User: The target is a bacterial MoaD/ThiS family protein.

Target sequence: MMARVEVQLPSVFTPIVAGRLAFALEAESLRAAWQALRRERPEVGLHLFDENGELRRHVLCFHNDRNSRWLQGGDAPLRDGDTLLFMQAVSGG

Starting nanobody, numbered sequentially along the chain: DVQLQASGGGSVQAGGSLRLSCVASQNLPDDVPMGWYRQVPGSQRERVALIVFENTIYAGSVEGRFTISRDNAKNSIYLQMNNLKPEDSAVYYCRADDKREYWGQGTQVTVSS

Predicted structure:
């Protein structure tokens, strides 16, 4: 079942997306959403995912308030109104 | 297991400030997301602020007024709350998102007009 979710990008993407850091996306599951993002927004997906479609080492994705790393099977079904928050977990100096 | 202890709540008039503290029982690495959540009775808990490394995110209703910070030497995160409004009144909880969710006990913030 397709769900409409909100994607939020970190501010470093501002020049890449012309300031549109939040947008809607339709997908059935978290991993389907990642693939849809790679397909529909390749300029964003290039920076979030590796060539295998996995999150890059320093990229985090929160499904609602849970880090996707801790989801069982690394995936979850989506529901209308869910949020996907991407962050870059960079060690700051 | 990690235990989180939140403190610093209290009563304040609108426009006032409070600083919440959350102390973890052990060192949490910078890549463990930590944050503050709040809940009014009868409502769902909402995220107020999140920090991982130097990255922070705030709820729109508090942006510009609240600041989350981390002090690794003290195993602590803080929430500086300025220009408080009555709608900020809630129980505030700190949270760490590691293999499990760890929650502190709440600390009450009450803002009177």
């Amino acid at each position: 079942m397709m769900a409409r979710v909100e994607v939020q990008l970190p501010s470093v993407f501002t020049p890449i997306v012309a300031g549109r850091l939040a947008f809607a996306l339709e997908a059935e599951s978290l991993r389907a959403a990642w693939q849809a993002l790679r397909r529909e927004r390749p300029e964003v997906g290039l920076h979030l995912f590796d060539e295998n479609g996995e999150l890059r080492r320093h990229v985090l994705c929160f499904h609602n308030d849970r880090n996707s790393r801790w989801l069982q099977g690394g995936d979850a079904p989506l529901r209308d109104g869910d949020t996907l928050l991407f962050m870059q977990a960079v060690s700051g100096g | 297991d990690v235990q989180l202890q939140a403190s610093g709540g209290g009563s304040v008039q609108a426009g006032g400030s409070l600083r919440l503290s959350c102390v973890a029982s052990q060192n949490l690495p910078d890549d463990v997301p930590m944050g503050w959540y709040r809940q009014v009775p009868g409502s769902q808990r909402e995220r107020v602020a999140l920090i991982v490394f130097e990255n922070t995110i705030y709820a729109g209703s508090v942006e510009g007024r609240f600041t989350i910070s981390r002090d690794n030497a003290k195993n602590s995160i803080y929430l500086q709350m300025n220009n408080l409004k009555p709608e900020d009144s809630a129980v505030y909880y700190c949270r760490a998102d590691d293999k499990r969710e760890y929650w502190g006990q709440g600390t009450q913030v009450t803002v009177s007009s």

Reply: All structures and outcomes here are computed predictions, and real binding may differ.

User: What happens with valine in place of Pro33 in the nanobody's CDR1, and arginine in place of Lys99 in CDR3?

Reply: Predicted affinity is about the same, so the starting design remains the baseline. Valine rests on the target's Phe62 as proline does, and arginine keeps lysine's contact with target Trp70. New hydrogen bonds, from the backbone at 99 to target Arg66 and from binder Tyr37 to target Asp65, bring no net gain.

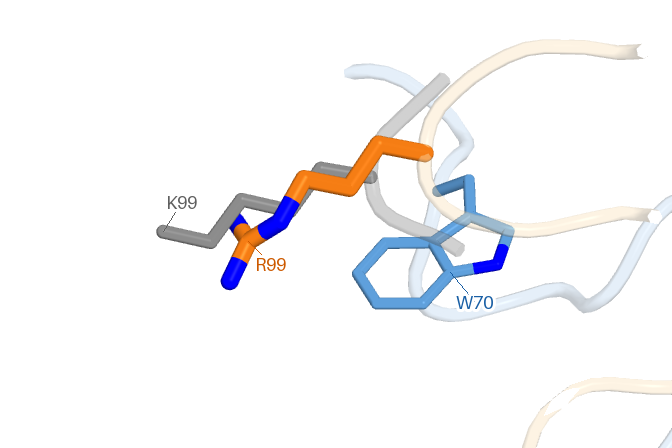
Arginine in place of Lys99 beside Trp70, with the old side chain gray, the new one orange and the target blue. Here and below, any dashes link polar atoms that lie close in one sampled model; the discussion ignores those that don't recur across predictions.

User: And phenylalanine in place of Val52 in CDR2, with tyrosine in place of Arg95 in CDR3?

Reply: Affinity is expected to change little, and the baseline stays. The ring at 52 adds the target's His58 and Gln88 to valine's contacts with Leu60 and Met87. However, Tyr95 loses arginine's hydrogen bond to the target's Asp65 backbone, and the nanobody shifts, giving up contacts with target Val90 and Gly92. Gains and losses may cancel.

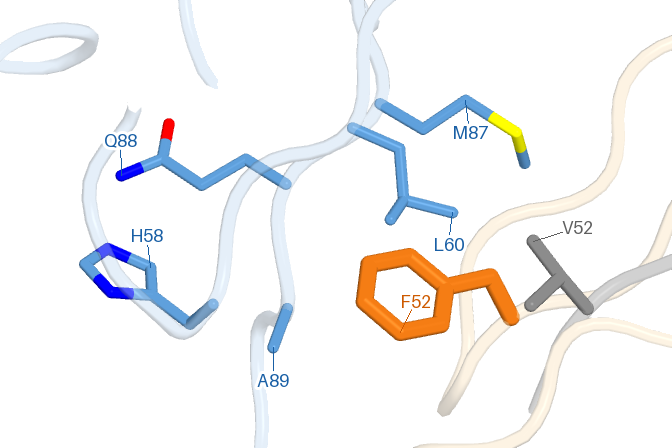
Phenylalanine in place of Val52, with target His58, Leu60, Met87, Gln88 and Ala89.

User: What about threonine in place of Asp98 in CDR3?

Reply: This is a better predicted binder and becomes the baseline. Either residue only grazes the target's Trp70, so the benefit seems indirect. Binder Arg47, Glu54 and Asn55 gain hydrogen bonds to the target backbone at Asn64, Gly92 and Val90 respectively, although binder Asp97 loses its salt bridge to target Arg66.

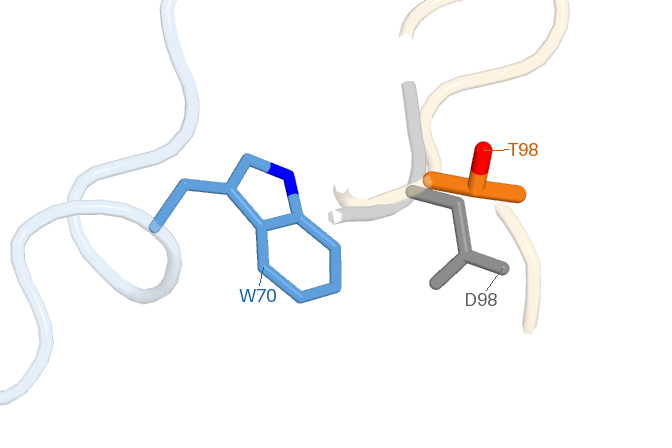
Threonine in place of Asp98, near target Trp70.

User: Staying in CDR3, how do proline in place of Lys99 and aspartate in place of Glu101 fare?

Reply: Together they are expected to enhance affinity, and both enter the baseline. Proline lies against the target's Trp70 as lysine does, while position 101 stays at the fringe, near target Arg66. The contacts don't explain the gain. Proline may stiffen the loop, but neither edit can be credited alone.

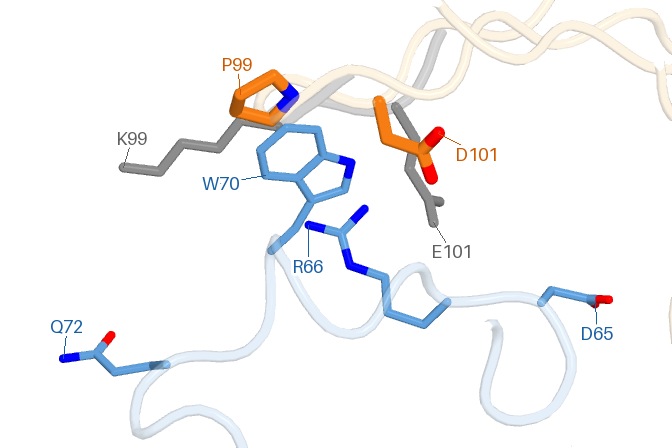
Proline in place of Lys99 and aspartate in place of Glu101, with target Asp65, Arg66, Trp70 and Gln72.

User: What of glutamine in place of Arg95, with tyrosine in place of Pro99?

Reply: The pair makes a poorer predicted binder and is dropped. Glutamine loses arginine's hydrogen bond to the target's Asp65 backbone, and the salt bridge from binder Arg47 to Asp65 goes too. Tyrosine still meets target Trp70 and adds a backbone hydrogen bond to Arg66, apparently too little to compensate.

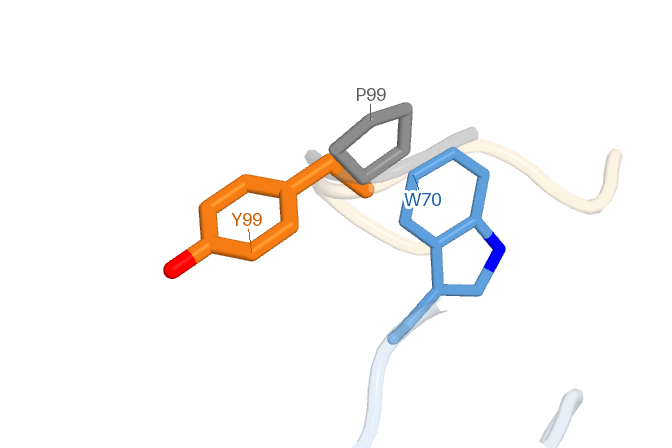
Tyrosine in place of Pro99, beside target Trp70.

User: In CDR2, what about phenylalanine in place of Leu50 and tyrosine in place of Phe53?

Reply: These edits are expected to reduce affinity, so the baseline holds. Position 50 still touches the target's Phe62 and Met87, and position 53 its Ala89, Val90 and Ser91. The unchanged contacts offer no explanation, though a rigid ring at 50 might fit less well than leucine.

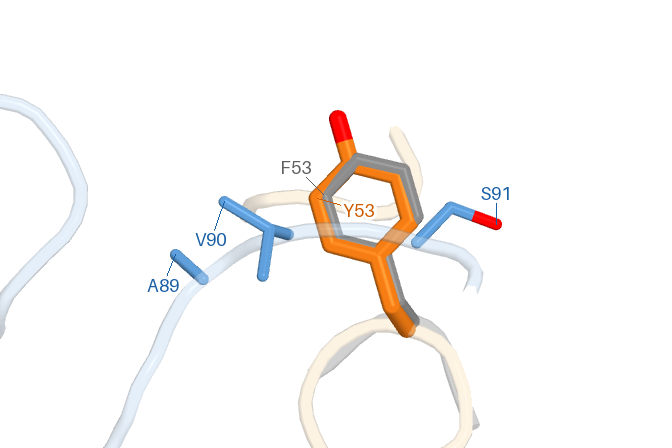
Tyrosine in place of Phe53, with target Ala89, Val90 and Ser91.

User: Suppose the design has lysine in place of Arg95 and tyrosine in place of Pro99?

Reply: Predicted affinity falls, and neither edit is kept. Lysine preserves the positive charge and the hydrogen bond to the target's Asp65 backbone, yet binder Arg47 again loses its salt bridge. Tyrosine only brushes target Trp70. Both designs with Tyr99 suffer, so losing proline could matter as much as losing arginine.

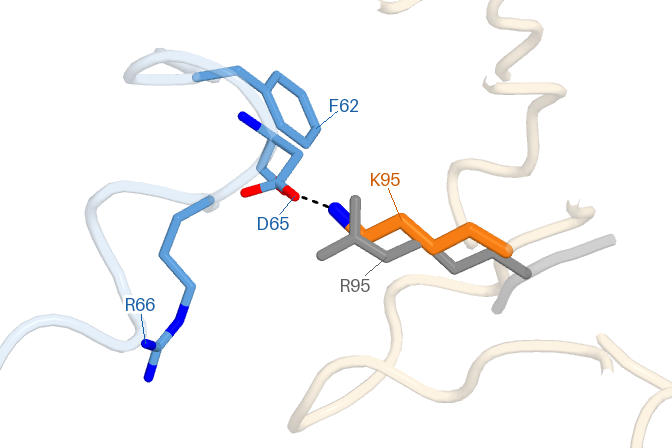
Lysine in place of Arg95, with target Phe62, Asp65 and Arg66.

User: What does tyrosine in place of Phe53 do alone?

Reply: It leaves predicted affinity about level, and the baseline keeps phenylalanine. Either ring lies along the target's Ala89, Val90 and Ser91, so the hydroxyl seems tolerated. That points to phenylalanine at 50 as the likely problem in the earlier pair.

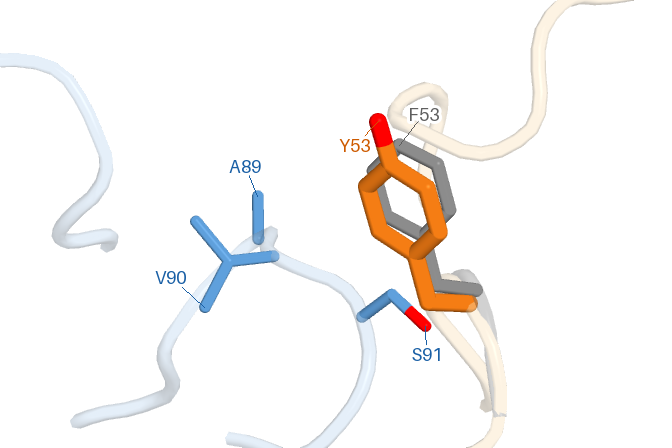
Tyrosine in place of Phe53, alongside target Ala89, Val90 and Ser91.

User: How about glycine in place of Phe53, with serine in place of Asp97 in CDR3?

Reply: This is a far poorer predicted binder, and it is set aside. Without the ring, position 53 keeps just a faint contact with the target's Val90. Aspartate at 97 touches target Phe62 and hydrogen-bonds to Asn67 and Trp70, bonds that the shorter serine loses. Two parts of the interface weaken at once, so the blame can't be divided.

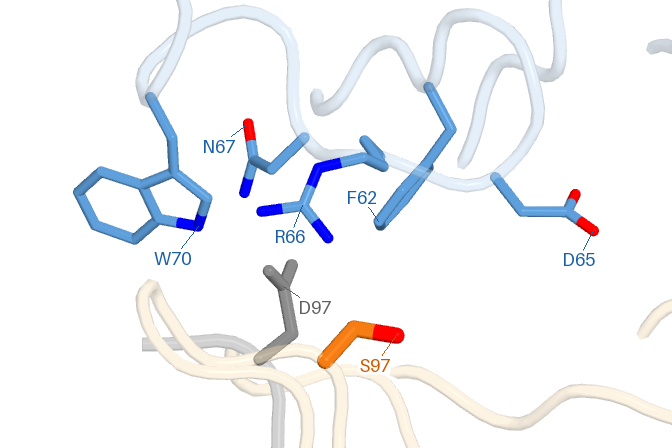
Serine in place of Asp97, with target Phe62, Asp65, Arg66, Asn67 and Trp70.

User: And glutamate in place of both Pro99 and Asp101?

Reply: The pair is expected to reduce affinity sharply, leaving the baseline as it is. Glu101 gains a salt bridge to the target's Arg66, and Glu99 makes a backbone hydrogen bond to it while still touching Trp70. But binder Asp97 loses its hydrogen bond to Trp70, which may matter more than the new bonds.

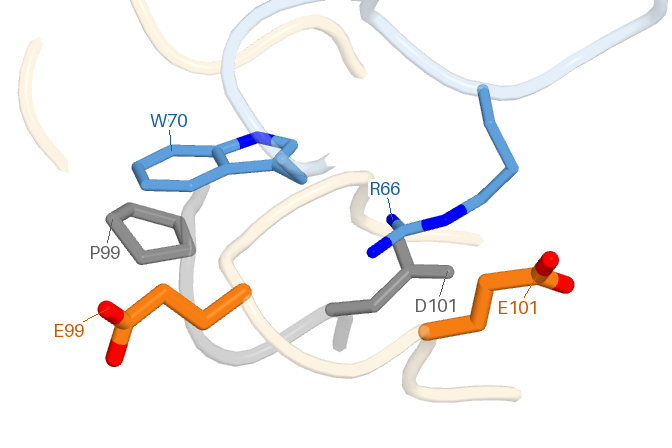
Glutamate in place of Pro99 and Asp101, with target Arg66 and Trp70.

User: What happens with serine in place of Asp97 and aspartate in place of Thr98?

Reply: Predicted binding is much weaker, so both are discarded. Serine again loses the hydrogen bonds to the target's Asn67 and Trp70, while position 98 stays peripheral. Binder Arg47 also lets go of target Asn64, and binder Leu50 of target Phe62. Asp97 looks important, although this design also undoes the helpful threonine edit.

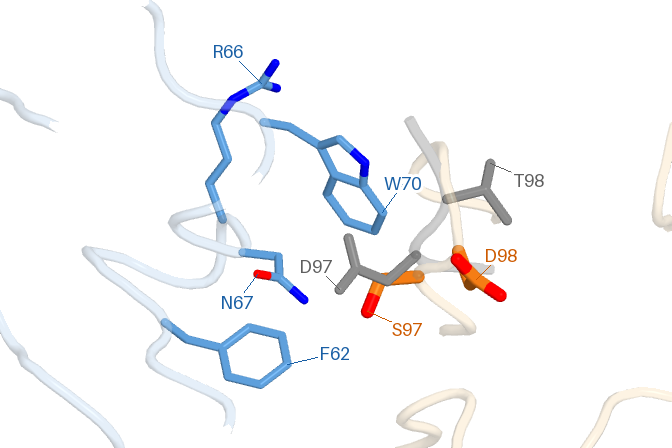
Serine in place of Asp97 and aspartate in place of Thr98, with target Phe62, Arg66, Asn67 and Trp70.

User: What about isoleucine in place of Val52 and asparagine in place of Asp101?

Reply: The result is a poorer predicted binder, and the baseline stands. Isoleucine meets the target's Met87 and Ala89 just as valine does, and the uncharged Asn101 settles against target Arg66. The salt bridge to target Asp65 passes from binder Arg47 to Arg95, possibly an unfavorable trade.

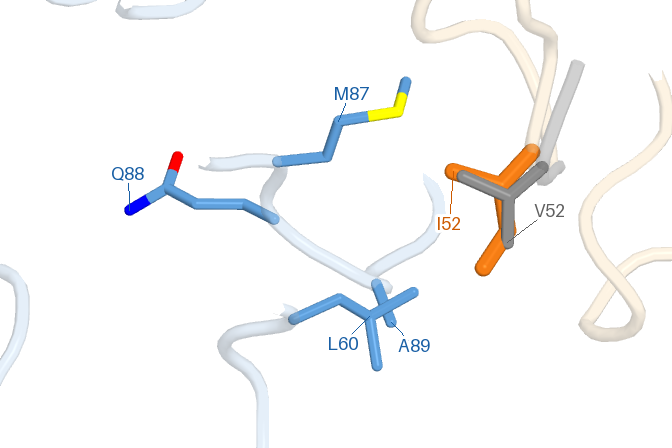
Isoleucine in place of Val52, with target Leu60, Met87, Gln88 and Ala89.

User: And leucine in place of Asn55 in CDR2, with valine in place of Pro99?

Reply: A large drop in affinity is expected, and the edits are dropped. No reliable binding arrangement emerges, so the new contacts are unknown. Leucine's side chain cannot make asparagine's hydrogen bonds to the target backbone at Gln88 and Val90. That is a plausible cause, but replacing the proline beside target Trp70 may contribute.

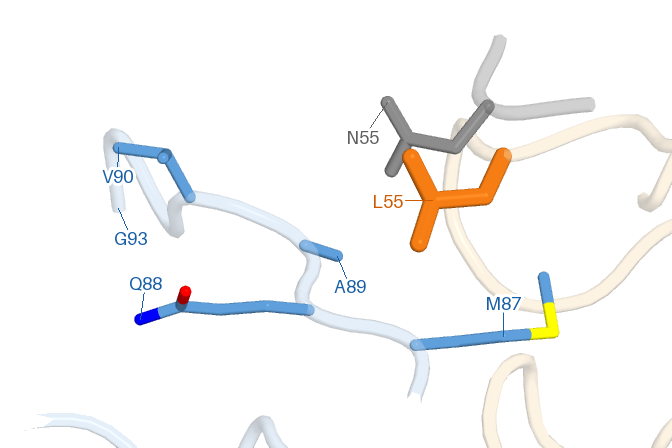
Leucine in place of Asn55, with target Met87, Gln88, Ala89, Val90 and Gly93.

User: How does tryptophan in place of Val52 fare with glutamate in place of Pro99?

Reply: It is a poorer predicted binder than the baseline, which stays. Tryptophan reaches beyond the target's Met87 and Ala89 to His58, Val59, Leu60 and Gln88, but binder Phe53 loses target Val90 and Ser91. The bulk may displace its neighbor. Glu99 keeps contact with target Trp70, though it too could carry a cost.

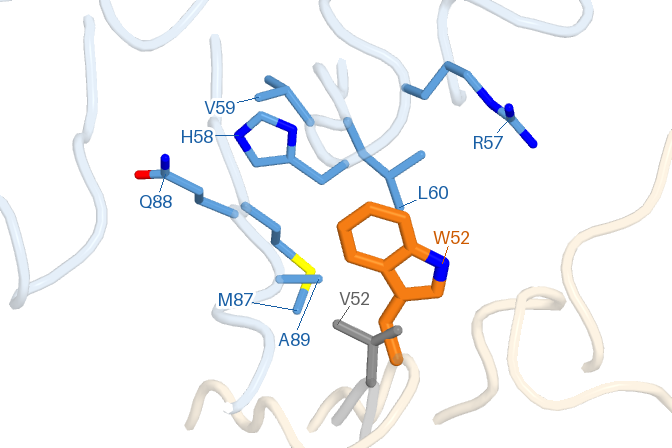
Tryptophan in place of Val52, with target Arg57 to Leu60 and Met87 to Ala89.

User: What about leucine in place of Glu54 in CDR2, and histidine in place of Arg95?

Reply: They are expected to reduce affinity and are not carried forward. Leucine touches the target's Gly93 but gives up glutamate's contact with Ser91 and hydrogen bond to the Gly92 backbone. Histidine only skims target Asp65, and binder Arg47 loses its salt bridge there. Either set of polar losses could be responsible.

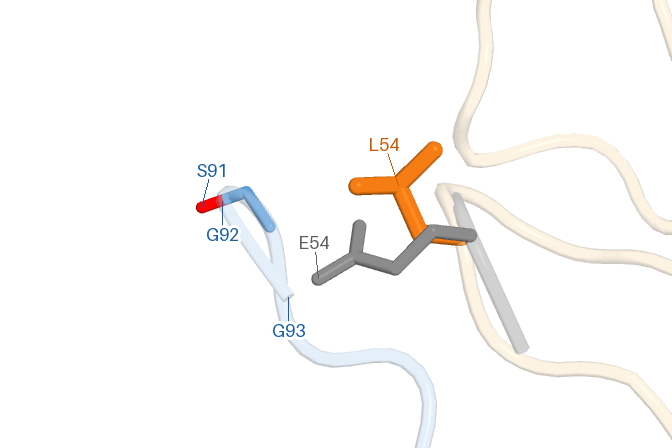
Leucine in place of Glu54, with target Ser91, Gly92 and Gly93.

User: And glutamine in place of Asn55, with valine in place of Ile57, both in CDR2?

Reply: Predicted affinity hardly moves, and the baseline is retained. Valine covers the target's Leu85 and Met87 as isoleucine does. Glutamine loses asparagine's hydrogen bonds to the target backbone, so either those are dispensable with a polar residue here, or valine offsets their loss.

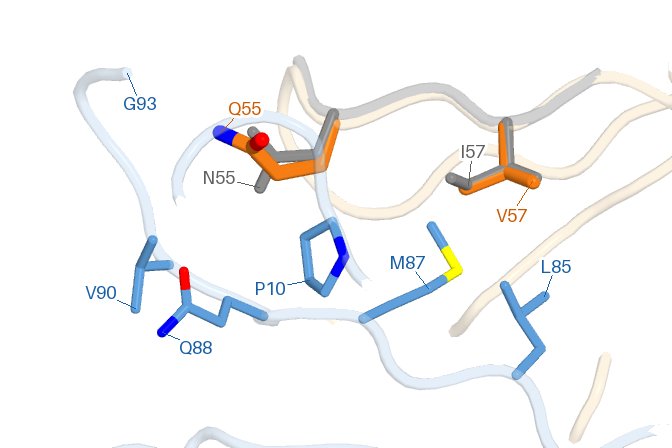
Glutamine in place of Asn55 and valine in place of Ile57, with target Pro10, Leu85, Met87, Gln88, Val90 and Gly93.

User: What about glutamate in place of Asp31 in CDR1, with valine in place of Ile57?

Reply: This design is a better predicted binder and takes over as the baseline. Glutamate just reaches the target's Ala89, where aspartate has no stable contact, and valine keeps the hydrophobic contacts with target Leu85 and Met87. These small changes don't clearly explain the gain or show which edit supplies it.

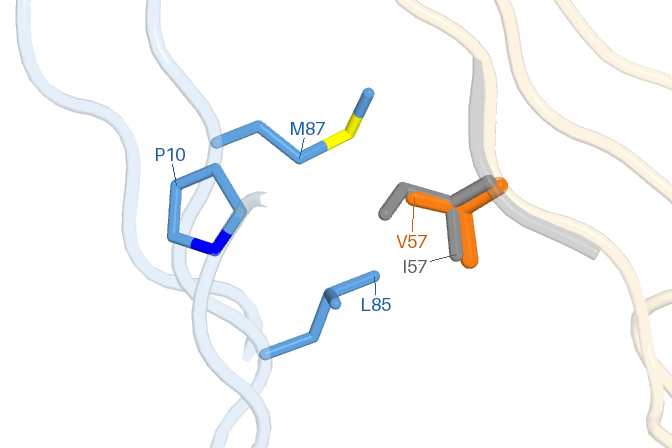
Valine in place of Ile57, with target Pro10, Leu85 and Met87.

User: What does tryptophan in place of Asp97 do?

Reply: It is expected to reduce affinity greatly, so aspartate stays. Tryptophan touches the target's Phe62 and hydrogen-bonds to the Asp65 backbone, but loses the bonds to Asn67 and Trp70. As in both serine designs, binder Arg47 leaves target Asn64 and binder Leu50 leaves target Phe62. This lone edit suggests that Asp97 helps seat the wider interface.

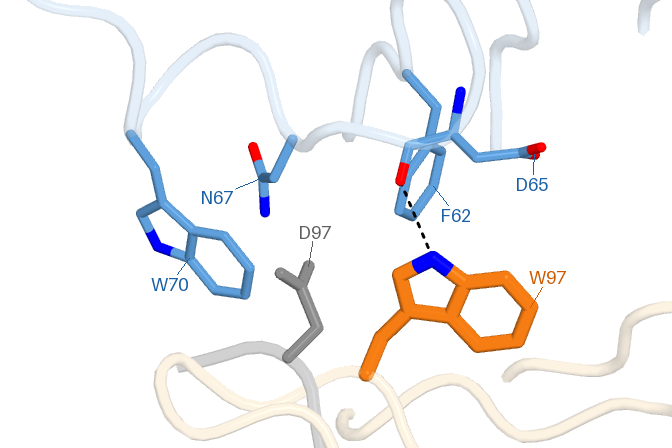
Tryptophan in place of Asp97, with target Phe62, Asp65, Asn67 and Trp70.

User: Which design is best overall, and what does this target want from a binder?

Reply: The best carries Glu31, Val57, Thr98, Pro99 and Asp101. It is a far better predicted binder than the start, with a confidently modelled interface.

Final sequence: DVQLQASGGGSVQAGGSLRLSCVASQNLPDEVPMGWYRQVPGSQRERVALIVFENTVYAGSVEGRFTISRDNAKNSIYLQMNNLKPEDSAVYYCRADTPRDYWGQGTQVTVSS

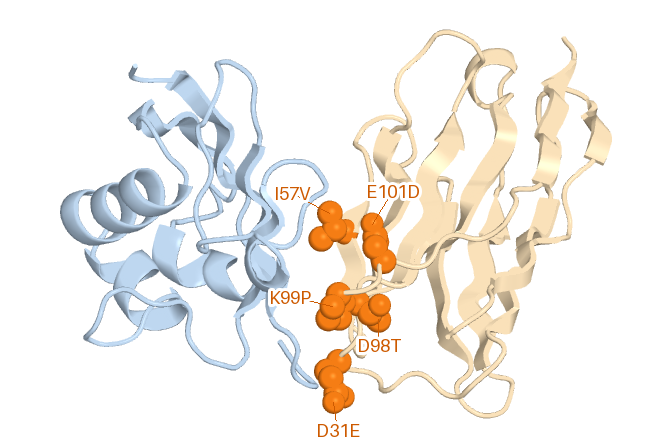
The final complex, with the target pale blue, the binder pale orange and the side chains that differ from the start as orange spheres.

The predictions favor modest hydrophobic side chains against the target's strand residues Leu60, Phe62, Leu85 and Met87, supplied by binder Pro33, Leu50, Val52 and Val57. Along the target's tail, from Gln88 to Gly93, they favor an aromatic ring at binder position 53 and polar residues at 54 and 55 that can bond to the backbone.

The clearest preference is for binder Asp97, hydrogen-bonded to the target's Asn67 and Trp70, with Thr98 and Pro99 beside it. Binder Arg47 and Arg95 hold the target's loop at Asn64 and Asp65.

The predictions argue against replacing Asp97 and, less firmly because the edits come paired, against large rings at 50 or 52, glycine at 53, leucine at 54 or 55, and giving up Pro99. Extra contacts seem not to help when they cost these existing ones.